The starting design is a nanobody (VHH) modelled against a SpoIIAA-like protein from Reichenbachiellaceae, with its three CDR loops resting on a mostly helical surface. All structures here are computer models, and every effect on binding is predicted from them rather than measured.

Target sequence: MAGYSLINHKGKEILYVDYTGMGKDEILKVMDDATAYALELNRPMLRLSNMTDVFAVKEVVEKAKESGKTTNHLTIKRAAVGITGAKKVLFNAFNRFSGNNTRAFDSVDDAKDWLVI

Starting nanobody: EVQLVESGGGVVQPGRSLRLSCAASGFPLKYYDMHWVRQAPGKGLEWIGNIKSGEPIKYNPSLKSLVTISRDDSTNTLYLQMNSLRAEDTAIYYCARAIALPGSLRRRPAPLVYWGKGTLVTVSS

Predicted starting complex, target first:
């Protein structure tokens, strides 16, 4: 549907980006739009990305690194779900590159609960 | 702070070409929907076109053959190339940035909230 939204979880705001099942071109567009929106909000935020059923492709990883660098000053905590198989290697590289320290979870609900602690 | 500064205007002879620049600061151009708009003396605003990453550059159909929009992400600068200028192209030329919308409104036209002061182009012999 929208690809990204602000959600409220236990009284705290999370910027949630759902890439589930998207192809490369759609992911790149949503990531740019969500990045612009984060910059427009211009305030500290909790962030959650859902990468379920997303293929690990170079262009997506590179844009994610760039987006992370651009918005890291606004990011309190970052969680991801759907990090399975080969995506783990790219996920670890992403974390080292930007200093994002994104934590992976098995479910959106677990990720939300961790983000608000 | 978001700032847009247009430059490159001036007096040019008919038939000549001119490239306008829009230097952006306070935000990275490449993530935003950027527009060129002009206003001829005594007239309303006329949309020229826009550039947004991942989409084709769009142009006002009446100006499409005369203008080219481009962007340099490394210098955070937006450009408008204008060719075969005529007296009716005399106008103040503005660059403008749309705001980024919440995801639920993402597909709606976004308002142009941030504008430069404009640069005057006068086409006269």
């Amino acid at each position: 549907m929208a690809g990204y939204s602000l959600i409220n979880h236990k009284g705290k705001e999370i910027l949630y980006v759902d890439y589930t099942g998207m192809g490369k071109d759609e992911i790149l567009k949503v990531m740019d739009d969500a990045t612009a929106y984060a910059l427009e909000l211009n305030r500290p935020m909790l962030r959650l990305s859902n990468m379920t059923d997303v293929f690990a492709v170079k262009e997506v990883v590179e844009k994610a690194k760039e987006s992370g660098k651009t918005t890291n000053h606004l990011t309190i905590k970052r969680a991801a779900v759907g990090i399975t198989g080969a995506k783990k290697v790219l996920f670890n590289a992403f974390n080292r590159f930007s200093g994002n320290n994104t934590r992976a979870f098995d479910s959106v609900d677990d990720a939300k609960d961790w983000l608000v602690i | 702070e978001v700032q847009l500064v247009e430059s490159g205007g001036g007096v040019v002879q008919p038939g000549r070409s001119l490239r306008l620049s829009c230097a952006a600061s306070g935000f990275p151009l490449k993530y935003y929907d950027m527009h060129w708009v002009r206003q001829a003396p005594g007239k309303g605003l006329e949309w020229i076109g826009n550039i947004k990453s991942g989409e084709p550059i769009k142009y006002n159909p009446s100006l499409k053959s005369l203008v080219t929009i481009s962007r340099d992400d490394s210098t955070n600068t937006l450009y408008l190339q204008m060719n075969s200028l005529r007296a009716e192209d005399t106008a103040i030329y503005y660059c403008a940035r749309a705001i980024a919308l919440p995801g639920s409104l993402r597909r709606r036209p976004a308002p142009l909230v941030y504008w430069g002061k404009g640069t005057l182009v006068t086409v006269s012999s």

Numbering runs sequentially along each chain, not by an antibody scheme. In CDR1, Pro28, Tyr31 and Tyr32 lie along the target helix spanning Asp32 to Leu39, while Lys30 pairs with target Glu66. The binder's Lys52 and Arg106 form salt bridges with target Asp33, and its Arg97 with target Glu40. CDR3 residues Ala100 to Pro102 meet the same helix and the target's Tyr4. Each round mutates the best design so far, called the template.

## Round 1: Tyr31

Problem: What does Tyr31→Gln do in the binder's CDR1?

Solution: It is predicted to be strongly deleterious, and the template stays. The tyrosine rests against target Asp32, Thr35 and Ala36, whereas the glutamine variant cannot be placed reliably. A flexible amide probably cannot replace a broad ring lying across the helix.

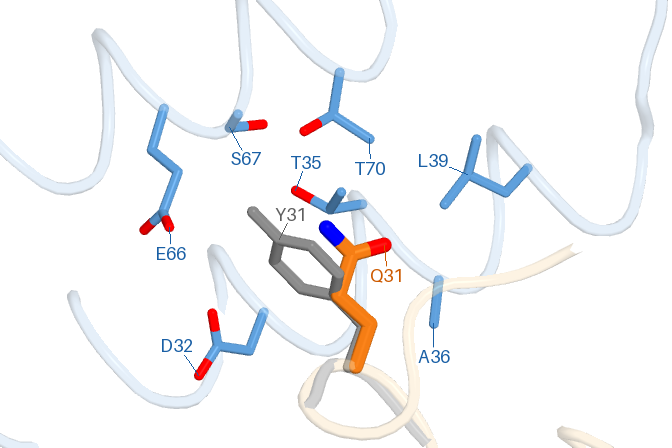
Tyr31→Gln, laid onto the template's pose, with the old side chain gray, the new one orange and target residues, including Asp32, Thr35 and Ala36, blue. Only one of the repeated predictions is pictured each time, with dashes for its possible hydrogen bonds; the description keeps to bonds found in a majority of the models.

## Round 2: Pro28

Problem: How does Pro28→Leu, also in CDR1, fare?

Solution: The prediction is strongly deleterious, so proline remains. It touches target Leu39 in the template, but with leucine the model finds no dependable binding arrangement. Both residues are nonpolar, which suggests that proline's compact shape or its restraint on the backbone matters.

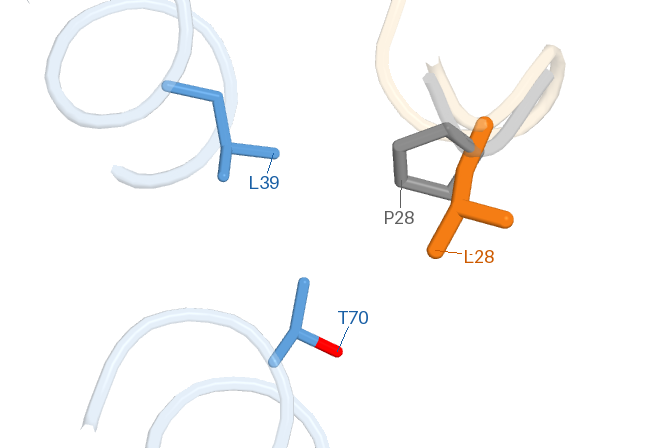
Pro28→Leu beside target Leu39 and Thr70.

## Round 3: Gly103

Problem: What follows from Gly103→Phe in CDR3?

Solution: This mutation is predicted to be beneficial and enters the template. Glycine only grazes target Ala2 and Tyr4, while phenylalanine lies against Ala2, Gly3 and Tyr4. Binder Arg106 loses its contacts with target Tyr4 and Asp33, salt bridge included, but the surface covered by the ring seems to outweigh that loss.

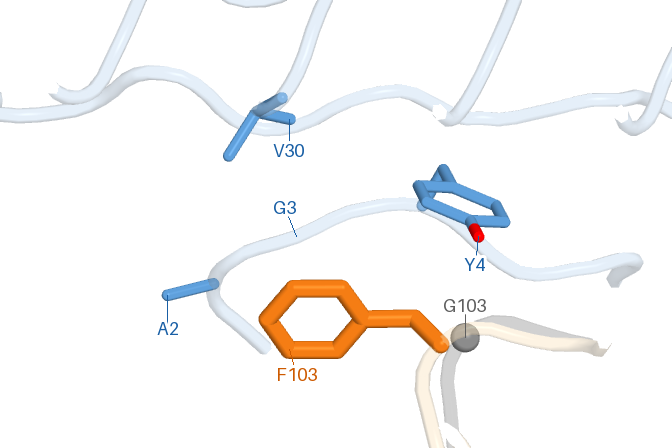
Gly103→Phe with target Ala2, Gly3, Tyr4 and Val30.

## Round 4: Pro102

Problem: What is the effect of Pro102→Trp, next door in CDR3?

Solution: It is predicted to be strongly deleterious and is dropped. Proline sits against target Tyr37, and the tryptophan variant has no trustworthy pose. The large ring may not fit, or the loop may need proline's stiffness.

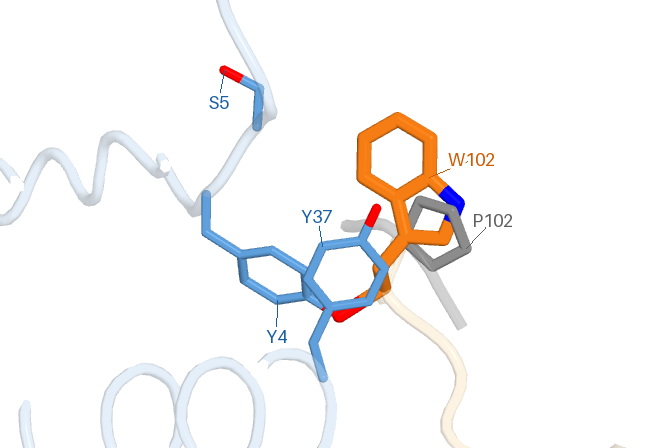
Pro102→Trp near target Tyr4, Ser5 and Tyr37.

## Round 5: Gly54

Problem: How does the design respond to Gly54→His in CDR2?

Solution: The predicted effect is beneficial, and histidine is carried forward. Glycine has no lasting contact, but histidine reaches target Leu28, Lys29 and Lys63 and hydrogen-bonds to Asp32. A polar ring plausibly suits this mix of charged and nonpolar groups. A close approach between two positive charges, binder Lys52 and target Lys29, also disappears in this model.

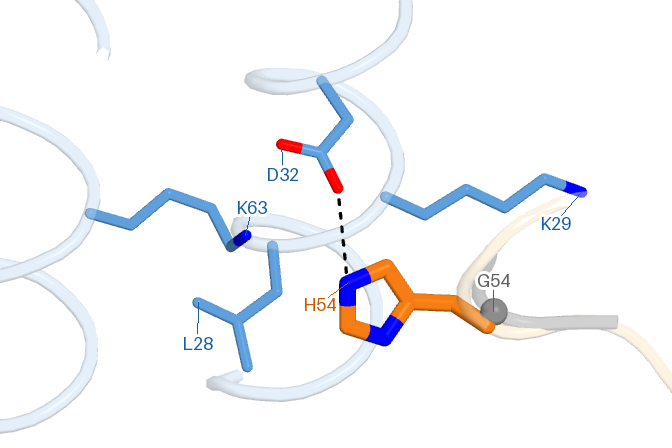
Gly54→His among target Leu28, Lys29, Asp32 and Lys63.

## Round 6: Pro102

Problem: What happens with Pro102→Met in CDR3?

Solution: Methionine is predicted to be strongly deleterious, leaving the template unchanged. Where proline meets target Tyr37, this variant yields no reliable placement. Since a flexible chain and a bulky ring both fare badly, the likely common cause is the loss of proline's shape and rigidity.

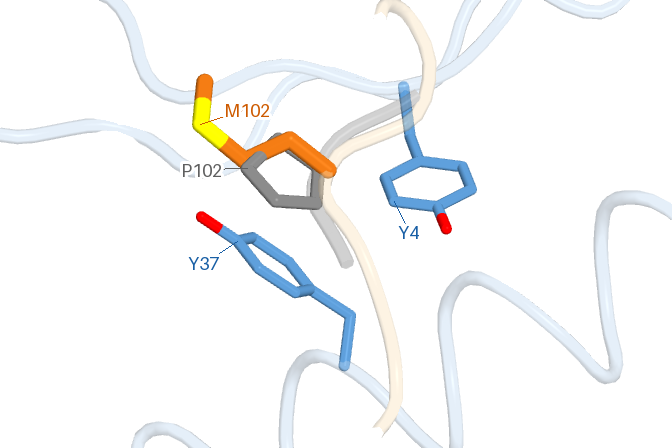
Pro102→Met with target Tyr4 and Tyr37.

## Round 7: Lys30

Problem: What comes of Lys30→Tyr in CDR1?

Solution: It is predicted to be strongly beneficial and joins the template. Lysine's salt bridge to target Glu66 gives way to hydrogen bonds with target Asp32 and Lys63, plus packing against Asp32. Binder His54 also gains contact with that aspartate and a hydrogen bond to the backbone of target Leu28. Two loops now converge on one patch, which appears to be worth more than the ion pair.

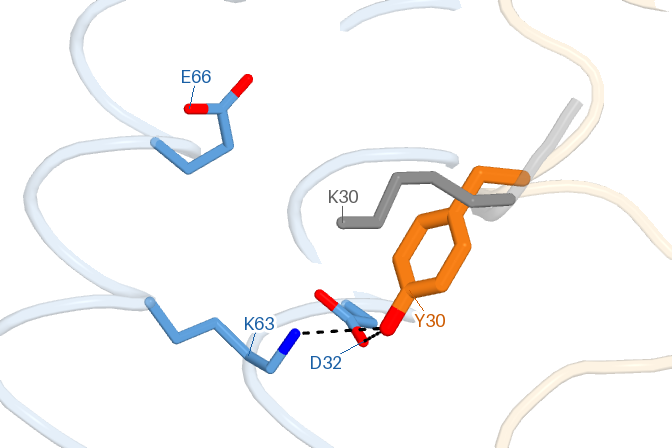
Lys30→Tyr with target Asp32, Lys63 and Glu66.

## Round 8: Ala100

Problem: How does Ala100→Tyr in CDR3 compare with the template?

Solution: A strongly deleterious effect is predicted, so alanine stays. It nestles against target Ala36 and Glu40, with a hydrogen bond from its backbone to Glu40. Tyrosine instead bonds to target Asp33 and touches Asp33, Ala36 and Tyr37, losing Glu40. Binder Phe103 also leaves target Ala2, Gly3 and Tyr4 for Met1, suggesting that the added bulk displaces the loop.

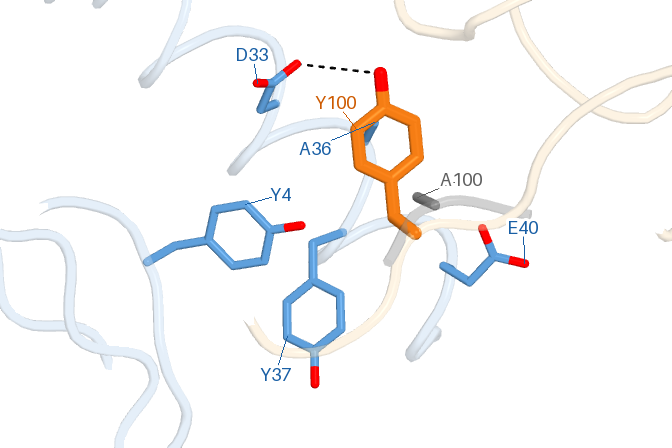
Ala100→Tyr with target Tyr4, Asp33, Ala36, Tyr37 and Glu40.

## Round 9: Tyr32

Problem: What does Tyr32→Phe change in the binder's CDR1?

Solution: The mutation is predicted to be beneficial and is kept. Removing the hydroxyl ends a hydrogen bond to the backbone of target Ala36, but the ring still covers Ala36 and Leu39. This nonpolar patch may prefer a plain ring, since burying a hydroxyl costs its bonds to water. Binder Tyr114 also gains a hydrogen bond to target Glu40.

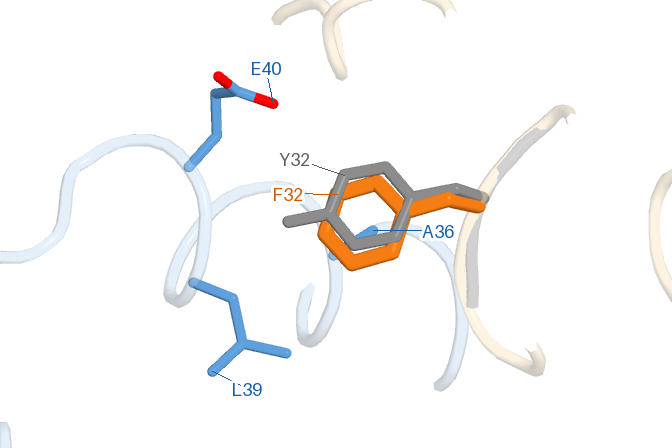
Tyr32→Phe beside target Ala36, Leu39 and Glu40.

## Round 10: Arg106

Problem: Where does Arg106→Gln in CDR3 leave the design?

Solution: It is predicted to be neutral, and arginine is retained. By now arginine has no stable partner, while glutamine hydrogen-bonds to target Tyr4 and Asp33 and leans on Tyr4. These added contacts do not explain the unchanged result.

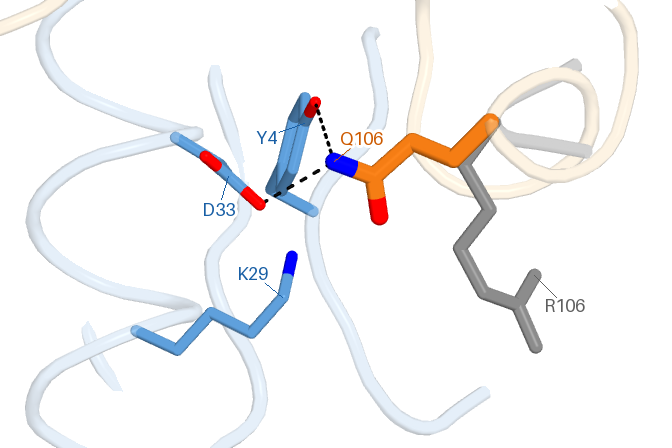
Arg106→Gln near target Tyr4, Lys29 and Asp33.

## Round 11: Tyr31

Problem: How does Tyr31→His fare in CDR1?

Solution: The prediction is strongly deleterious, and tyrosine stays. It spans target Asp32, Thr35, Ala36 and Thr70, of which histidine keeps only Thr35 and Ala36. Binder His54 also loses its packing against target Lys29 and Asp32. Together with the glutamine result, this points to a need for the larger ring's reach.

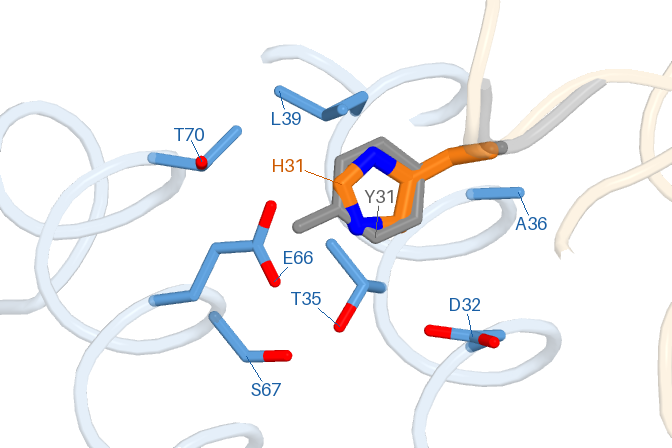
Tyr31→His with target residues including Asp32, Thr35, Ala36 and Thr70.

## Round 12: Tyr114

Problem: What is the effect of Tyr114→Asp at the end of CDR3?

Solution: A neutral effect is predicted, so the template stands. Tyrosine hydrogen-bonds to target Glu40, whereas aspartate makes no consistent contact. That bond apparently contributes little, perhaps because binder Arg97 and Ala100 already engage the glutamate.

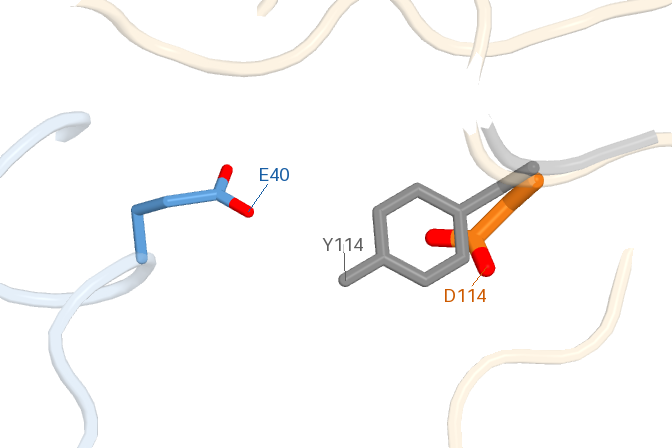
Tyr114→Asp with target Glu40.

## Round 13: Phe32

Problem: What follows from Phe32→Ile in CDR1?

Solution: Isoleucine is predicted to be deleterious and is not adopted. It keeps target Ala36 but loses Leu39, which binder Tyr31 now touches. In CDR2, Ser53 gains contact with target Asp32, but His54 loses its packing against target Leu28, Lys29 and Asp32, and Glu55 nears the like-charged target Asp33. The shorter, branched side chain may alter how both loops sit.

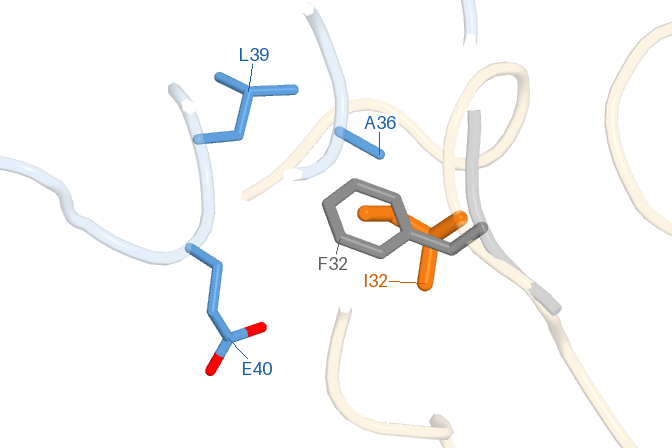
Phe32→Ile with target Ala36, Leu39 and Glu40.

## Round 14: Tyr114

Problem: What happens with Tyr114→Ile in CDR3?

Solution: This is predicted to be neutral, and tyrosine remains. Isoleucine gives up the hydrogen bond to target Glu40 and finds no regular partner. With both an acidic and a nonpolar replacement tolerated, the position looks peripheral to the interface.

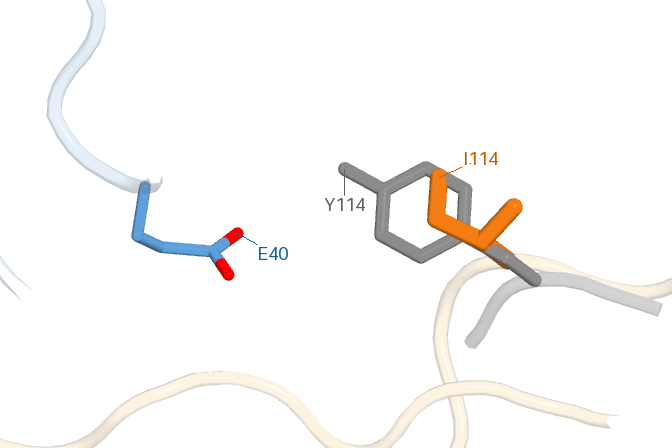
Tyr114→Ile with target Glu40.

## Round 15: Lys52

Problem: How does the design respond to Lys52→Arg in CDR2?

Solution: The swap is predicted to be neutral, so lysine is kept. Either residue forms a salt bridge with target Asp33 while lying near the positive target Lys29, a proximity that has returned in the template. Attraction and repulsion presumably balance much as before.

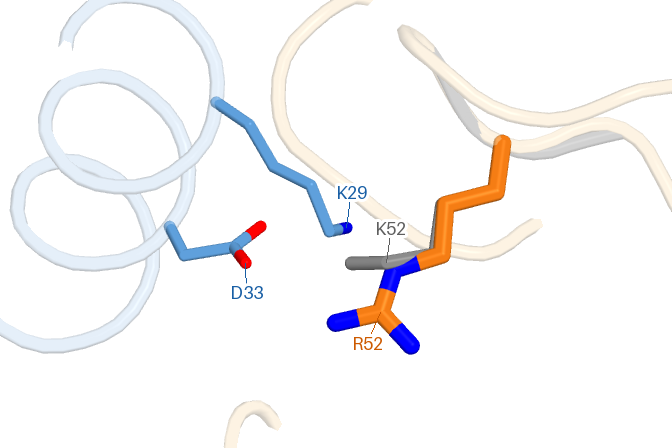
Lys52→Arg near target Lys29 and Asp33.

## Round 16: Phe32

Problem: What does Phe32→Val do in CDR1?

Solution: It is predicted to be strongly deleterious, and phenylalanine stays. The ring covers target Ala36 and Leu39, while valine holds neither, although binder Tyr31 picks up Leu39. The decline from phenylalanine through isoleucine to valine suggests that this side chain must be large enough to span both.

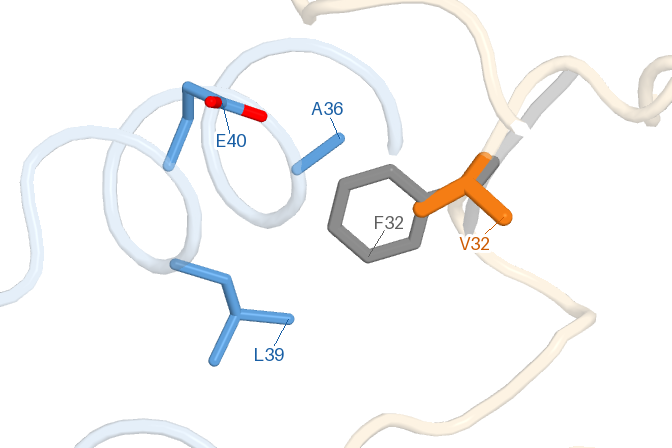
Phe32→Val with target Ala36, Leu39 and Glu40.

## The resulting design

The best design carries Lys30→Tyr, Tyr32→Phe, Gly54→His and Gly103→Phe. Together they are predicted to be strongly beneficial relative to the start, and the interface is modelled with confidence.

Final nanobody: EVQLVESGGGVVQPGRSLRLSCAASGFPLYYFDMHWVRQAPGKGLEWIGNIKSHEPIKYNPSLKSLVTISRDDSTNTLYLQMNSLRAEDTAIYYCARAIALPFSLRRRPAPLVYWGKGTLVTVSS

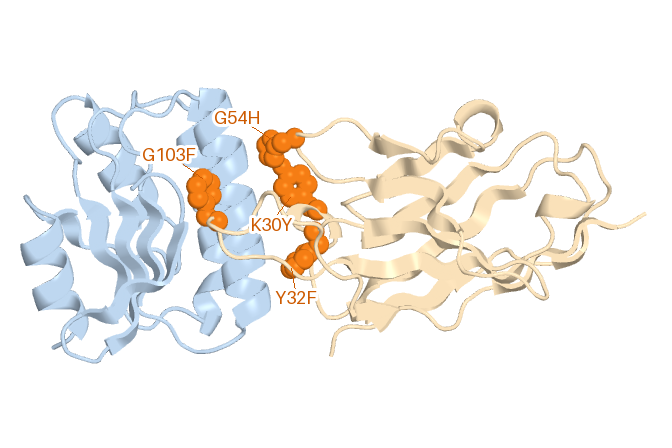
The whole final complex, with the target pale blue, the binder pale orange and the side chains that differ from the start as orange spheres.

What does this target want from a binder? The predictions favor rings spread over its helical face: Tyr31 across target Asp32, Thr35, Ala36 and Thr70, and a nonpolar Phe32 over target Ala36 and Leu39. Around target Asp32 they favor rings that can hydrogen-bond, the binder's Tyr30 and His54, while Phe103 covers the target's N-terminal stretch. Positive side chains at binder positions 52 and 97 pair with target Asp33 and Glu40, though the need for those charges is untested.

The predictions also favor keeping the binder's compact Pro28, Ala100 and Pro102, while positions 106 and 114 tolerate the replacements tried. The changes to avoid are smaller side chains at binder positions 31 and 32, bulk at 100, and larger residues in place of either proline.